# A minibinder for an SRPBCC domain-containing protein

The target is an SRPBCC domain-containing protein from Caulobacteraceae.

Target sequence: MAVKIEHRIGIAAPANIIWEVMFDVSAWTQWSAIYAEATGEVRFGGSLALTLALPDHPPRPVKATILDWTPDEAIHWKTKGFLMETTRYLEIEKLAETGCLFSNGEIFSGFGTRYLSRSRLRDLREGYGALGEGLKARAEALWRARADEPALAL

Starting binder sequence: MEFTPEELEEAFEEFVDAVEFITGGNIESLSPEQLAEMWRNLLEARRRRRPRWQRLRQRRRRRFRRRRRRRR

Every structure here, and every verdict on binding, comes from computation rather than measurement.

## Helix 1 and the middle of helix 2

Trial 1 puts aspartate in place of Glu14, in the binder's helix 1, and predicted affinity increases. Glutamate rests against the target's Arg8 and forms a salt bridge with it, but also lies near the target's negatively charged Glu6. Aspartate, one carbon shorter, keeps the Arg8 contacts without approaching Glu6, which probably relieves some repulsion. This variant becomes the parent, the best design so far, on which subsequent mutations are made.

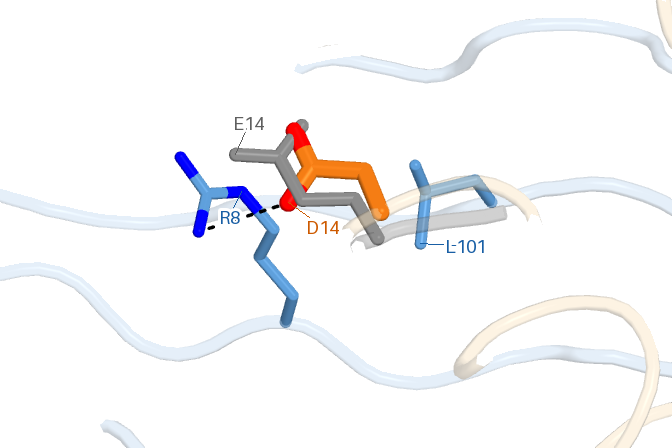
Aspartate in place of Glu14, with the old side chain in gray, the new one in orange, and target residues Arg8 and Leu101 in blue. Each close-up shows one of several predicted models, with close polar atoms joined by dashes; the description keeps to bonds found in a majority of the models.

Trial 2, asparagine in place of Arg49 in helix 2, ranks worse than the parent. Arginine forms salt bridges with the target's Glu6 and Glu91, despite the target's Lys4 nearby. Asparagine is short and neutral, and offers only a hydrogen bond to target Glu73. The binder also shifts, and its Glu10 loses a salt bridge to target Arg8. The parent keeps Arg49.

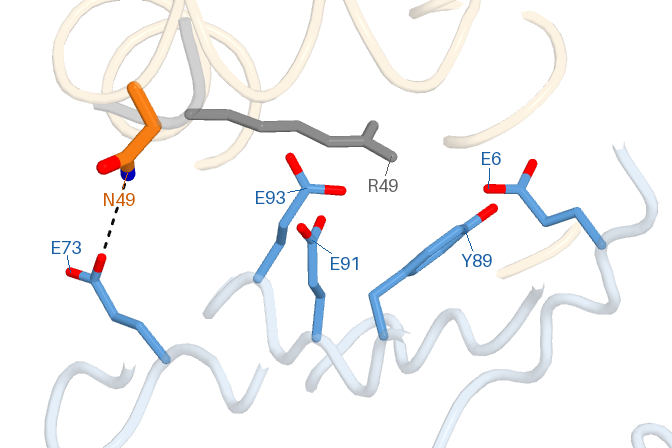
Asparagine in place of Arg49, with target residues Glu6, Glu73, Glu91 and Glu93.

In trial 3, tyrosine in place of Asp14 in helix 1 makes predicted binding far weaker. The variant cannot be placed reliably on the target, so its contacts are unknown. A bulky, neutral ring cannot reproduce aspartate's salt bridge with target Arg8, which is a plausible cause. Asp14 stays.

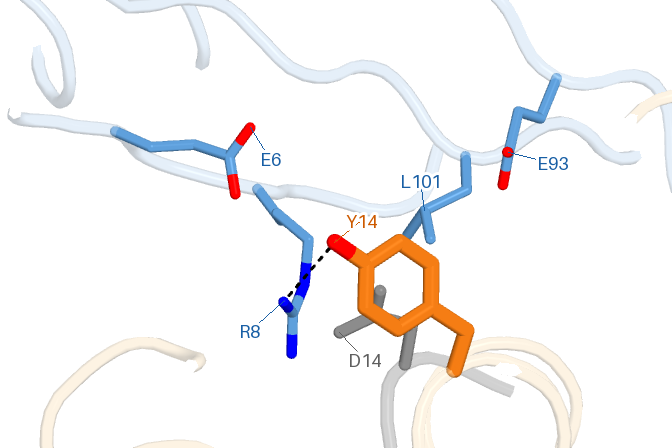
Tyrosine in place of Asp14, with target residues Glu6, Arg8, Glu93 and Leu101.

Trial 4 puts leucine in place of Asn41 in helix 2 and is predicted to destabilize the complex greatly. Asparagine lies against the target's Leu95 and hydrogen-bonds to its backbone. With leucine, no trustworthy bound arrangement emerges, and the mutation is dropped. Leucine's side chain cannot make that hydrogen bond, so the likely lesson is that a polar residue can be valuable even beside a hydrophobic one.

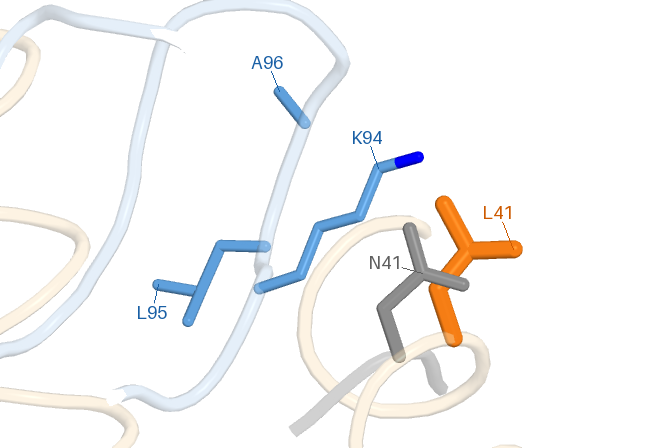
Leucine in place of Asn41, overlaid on the parent's pose, with target residues Lys94, Leu95 and Ala96.

## The charged and hydrophobic side chains of helix 2

With methionine in place of Arg52 in trial 5, predicted affinity is essentially unchanged. A salt bridge to the target's Glu73 gives way to contact with the ring of target His76. The two may be of similar worth, or neither may matter much. The parent retains arginine.

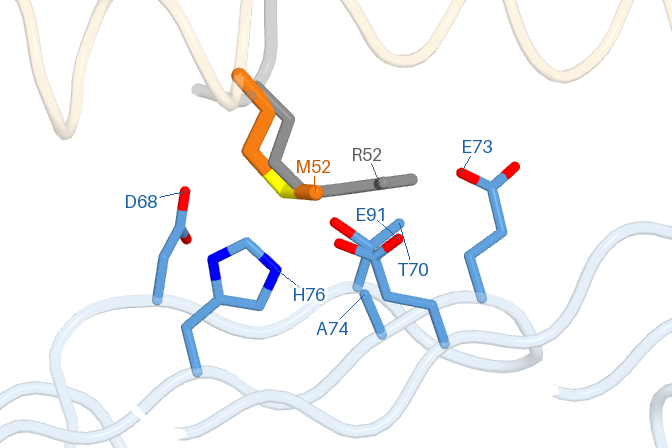
Methionine in place of Arg52, with target residues including Glu73, Ala74 and His76.

Trial 6, alanine in place of Arg48, ranks about level with the parent and is not adopted. The salt bridge to target Glu73 disappears, and alanine finds no lasting partner. Farther along the helix, the binder's Arg60 gains a hydrogen bond to target Ser109, and its Arg63 a salt bridge to target Glu85. Either these compensate or the lost bridge contributes little, as is common for charges exposed to water.

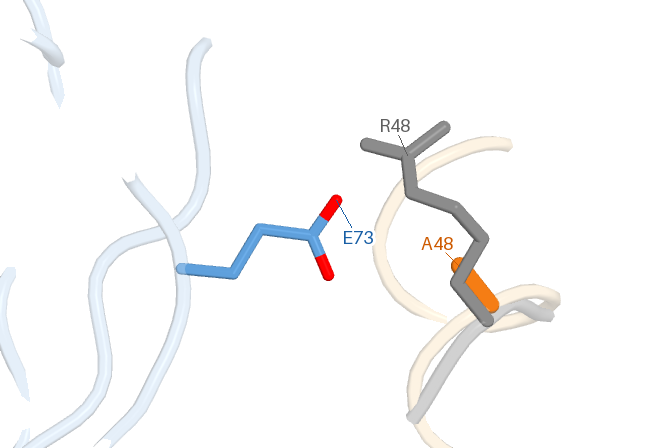
Alanine in place of Arg48, with target residue Glu73.

In trial 7, with glycine in place of Leu42, the modelled interaction gets much weaker. Leucine sits against the target's Glu93 and Leu95, whereas glycine only grazes that strand. The binder moves, and its Arg46 no longer lies against Glu93. Glycine removes hydrophobic surface and also tends to loosen a helix, and both effects may contribute. Leu42 remains.

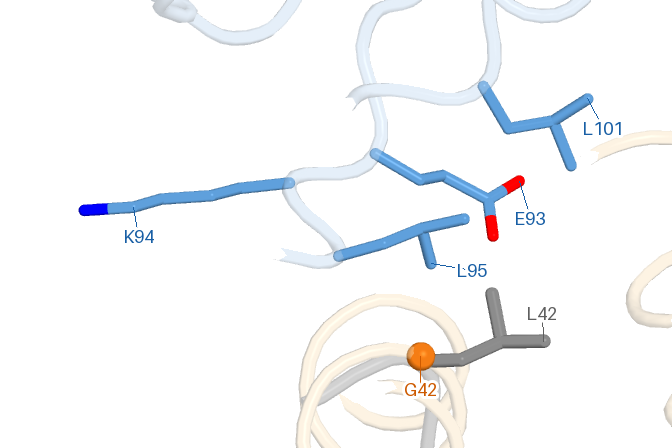
Glycine in place of Leu42, with target residues Glu93, Lys94, Leu95 and Leu101.

Trial 8 puts leucine in place of Trp53, and predicted affinity decreases. Tryptophan's broad ring system contacts the target's His76, Thr87, Tyr89 and Ile107, and the residue hydrogen-bonds to target Glu91. Leucine merely brushes Glu91 in a repositioned complex. Being hydrophobic is apparently not enough at a site that can use both a large flat surface and a hydrogen-bond donor. The parent keeps tryptophan.

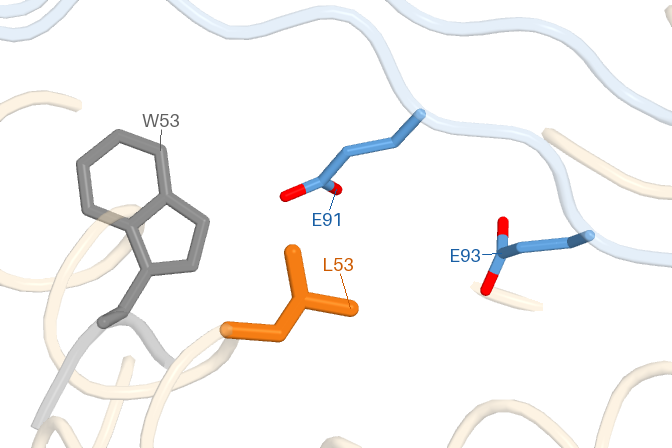
Leucine in place of Trp53, with the parent overlaid on the new pose beside target residues Glu91 and Glu93.

Lysine in place of Arg49, in trial 9, leaves predicted binding much as it is. Lysine keeps the salt bridge to target Glu91 and exchanges target Glu6 for Glu93, while the binder's Arg60 gains a hydrogen bond to target Ser109. Set beside the asparagine result, this suggests that a long, positive side chain is what suits these glutamates. The parent is unchanged.

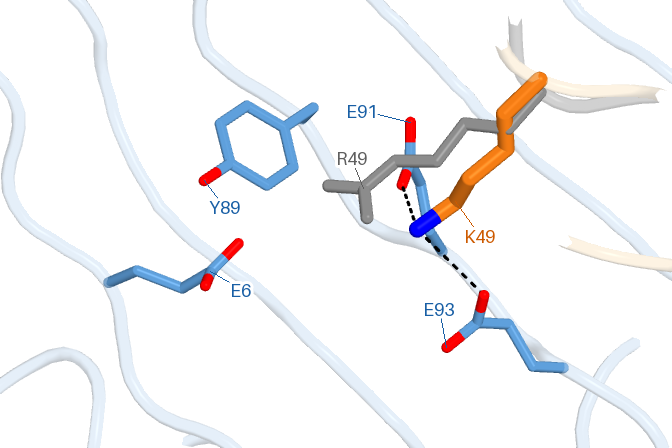
Lysine in place of Arg49, with target residues Glu6, Tyr89, Glu91 and Glu93.

Trial 10 puts isoleucine in place of Leu56 and is predicted to stabilize the complex. Leucine touches the target's Leu67, Asp68 and His76, and isoleucine keeps only Asp68 and His76. Branching closer to the backbone may give a better fit, but the contacts do not explain the gain. Ile56 is carried into the new parent.

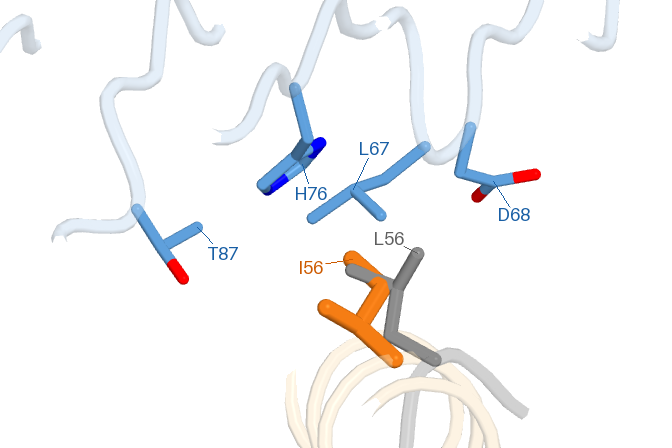
Isoleucine in place of Leu56, with target residues Leu67, Asp68, His76 and Thr87.

In trial 11, with lysine in place of Arg48, the modelled interaction holds steady. Both side chains form a salt bridge with target Glu73. Since alanine is also tolerated, this position seems to have little influence, and it stays arginine.

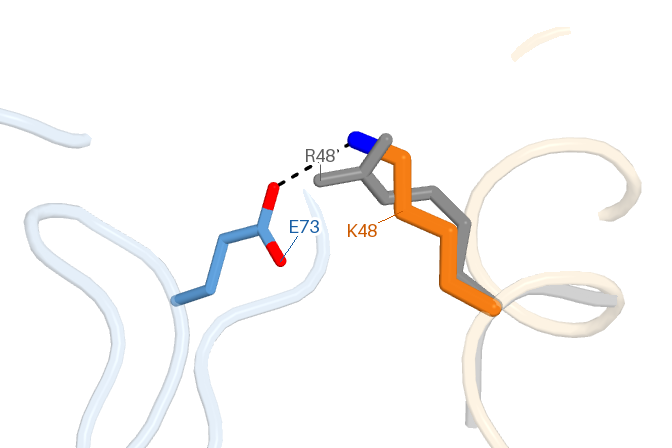
Lysine in place of Arg48, with target residue Glu73.

Trial 12, glutamine in place of Ile56, ranks worse. Isoleucine's contacts with target Asp68 and His76 vanish, and glutamine makes no persistent ones of its own. One helical turn away, the binder's Arg52 loses its hold on target Glu73, Ala74 and His76. A branched hydrophobic side chain probably seats this stretch better than a flexible polar one, and Ile56 is retained.

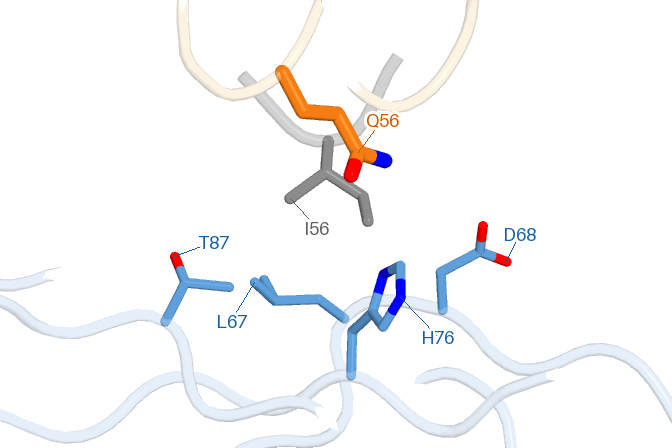
Glutamine in place of Ile56, with target residues Leu67, Asp68, His76 and Thr87.

## The C-terminal parts of the helices and the tail

Trial 13 puts aspartate in place of Phe21 in helix 1, and predicted binding is stronger. Phenylalanine lies over the target's Ile9 and Gly10. Aspartate still touches Gly10 and hydrogen-bonds to its backbone, while its own backbone hydrogen-bonds to target Lys136. Elsewhere, the binder's Arg49 gains a hydrogen bond to the backbone of target Ile92, although its Arg52 and Arg55 lose salt bridges. The target strand seems to offer an available backbone group, which a carboxylate can satisfy and a phenyl ring cannot. Asp21 joins the parent.

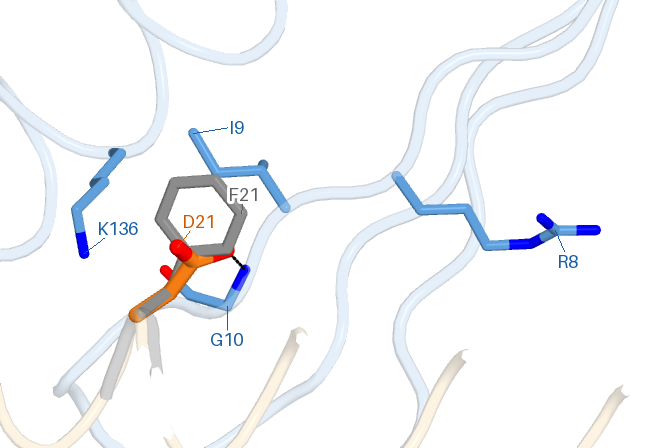
Aspartate in place of Phe21, with target residues Arg8, Ile9, Gly10 and Lys136.

In trial 14, glutamine in place of Arg68, in the binder's tail loop, makes no appreciable difference to predicted affinity. The binder settles differently, but neither residue stays in contact with the target, which fits the neutral result. The mutation is not kept.

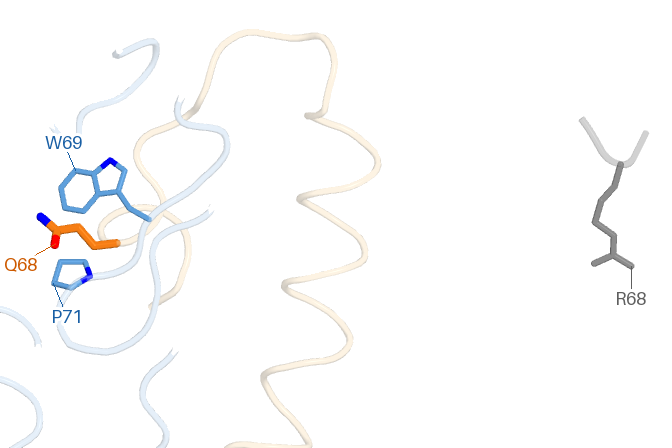
Glutamine in place of Arg68, with the parent overlaid on the new pose beside target residues Trp69 and Pro71.

With leucine in place of Ile22 in helix 1, trial 15 is predicted to destabilize the complex. Isoleucine fits against the target's Gly10, Ile11, Ala12, Gly99 and Cys100. Leucine misses Cys100, and although some contacts appear elsewhere, the hydrogen bonds from binder Asp21 to target Lys136 and from binder Arg49 to target Ile92 are lost. The two side chains are isomers, so shape is the likely cause. Ile22 stays.

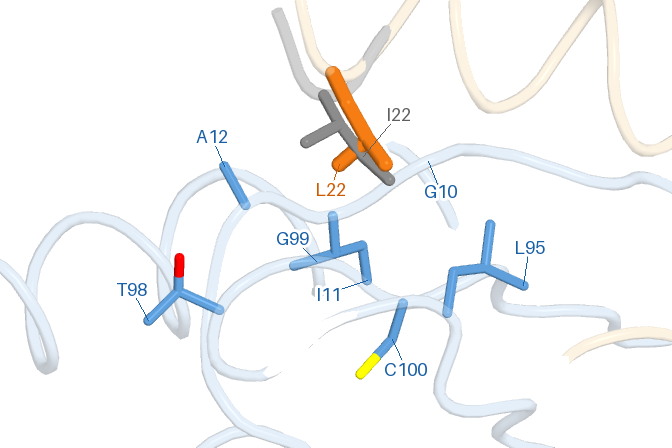
Leucine in place of Ile22, with target residues including Gly10, Ala12, Gly99 and Cys100.

Trial 16 puts leucine in place of Arg60, late in helix 2, and the modelled interaction gets stronger. Arginine has no consistent partner in the parent, and leucine only skims the target's Ile107 and Ser109. The binder's Arg52 regains target Glu73 and Ala74, while its Arg49 loses the hydrogen bond to target Ile92. Removing a charge from an arginine-rich helix may help, but the contacts give no clear explanation. Leu60 is carried forward.

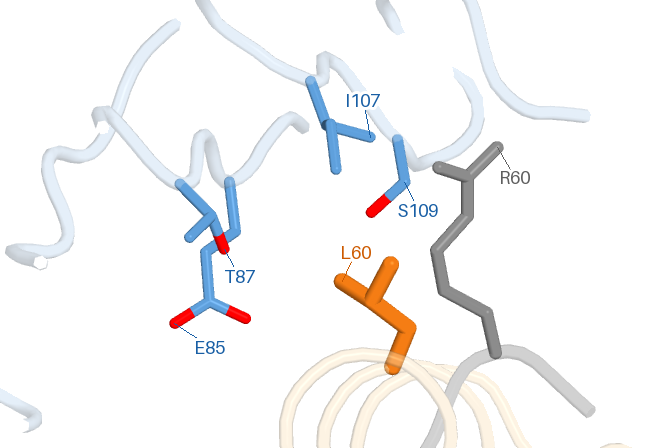
Leucine in place of Arg60, with the parent overlaid on the new pose beside target residues Glu85, Thr87, Ile107 and Ser109.

Trial 17, tyrosine in place of Arg59 in helix 2, ranks about the same as the parent. Arginine touches target Leu67 and forms a salt bridge with target Glu85, but sits near the target's positive Lys78. Tyrosine leans on Glu85 and hydrogen-bonds to it, so losing an attraction and a repulsion together may roughly cancel. The parent keeps Arg59.

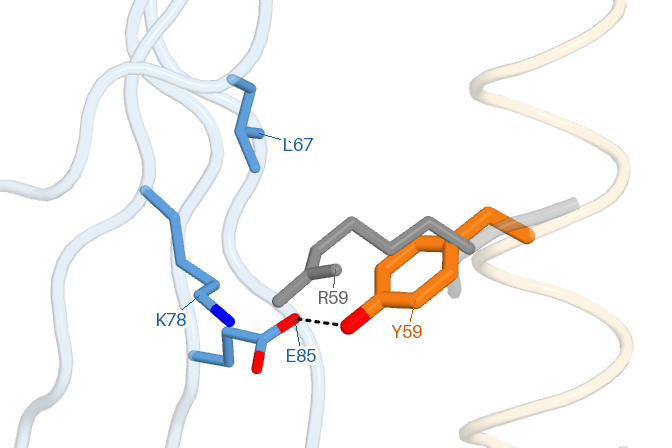
Tyrosine in place of Arg59, with target residues Leu67, Lys78 and Glu85.

## The whole interface

The best design is the one from trial 16, carrying Asp14, Asp21, Ile56 and Leu60. It ranks far better than the starting binder, and its interface is predicted with confidence.

Final binder sequence: MEFTPEELEEAFEDFVDAVEDITGGNIESLSPEQLAEMWRNLLEARRRRRPRWQRIRQRLRRRFRRRRRRRR

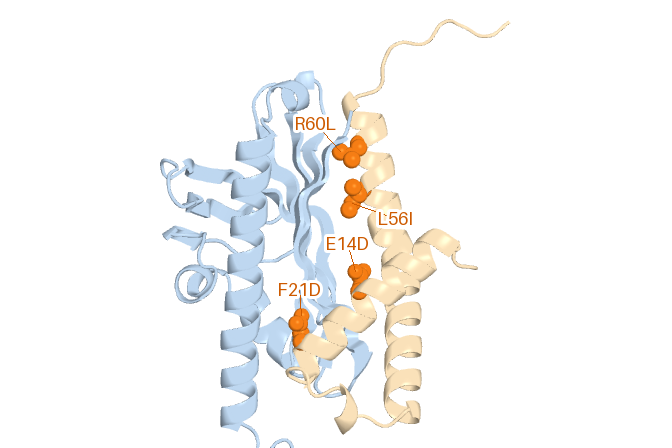
The final complex, with the target in pale blue, the binder in pale orange, and the side chains that differ from the start as orange spheres.

On the binder's helix 1, the predictions favor short acidic side chains: Asp14 to pair with target Arg8 while staying clear of Glu6, and Asp21 to meet the backbone of target Gly10. At position 22 they prefer isoleucine to leucine against the small target residues around Gly99 and Cys100.

On helix 2, they favor Asn41 and Leu42 against target Leu95, a long positive side chain at 49 near target Glu91, and Trp53 over target Tyr89 and Ile107. Hydrophobic residues also do best at 56, where isoleucine ends up against target Thr87, and at 60, although leucine there makes little direct contact. Binder positions 48, 52, 59 and 68 tolerate the mutations tried, so a salt bridge in a model is not necessarily an important one.

The changes to avoid, according to the predictions, are above all a bulky neutral ring at 14, loss of the hydrogen-bonding side chain at 41 and glycine at 42, followed by a short neutral residue at 49, a smaller side chain at 53 and a polar one at 56.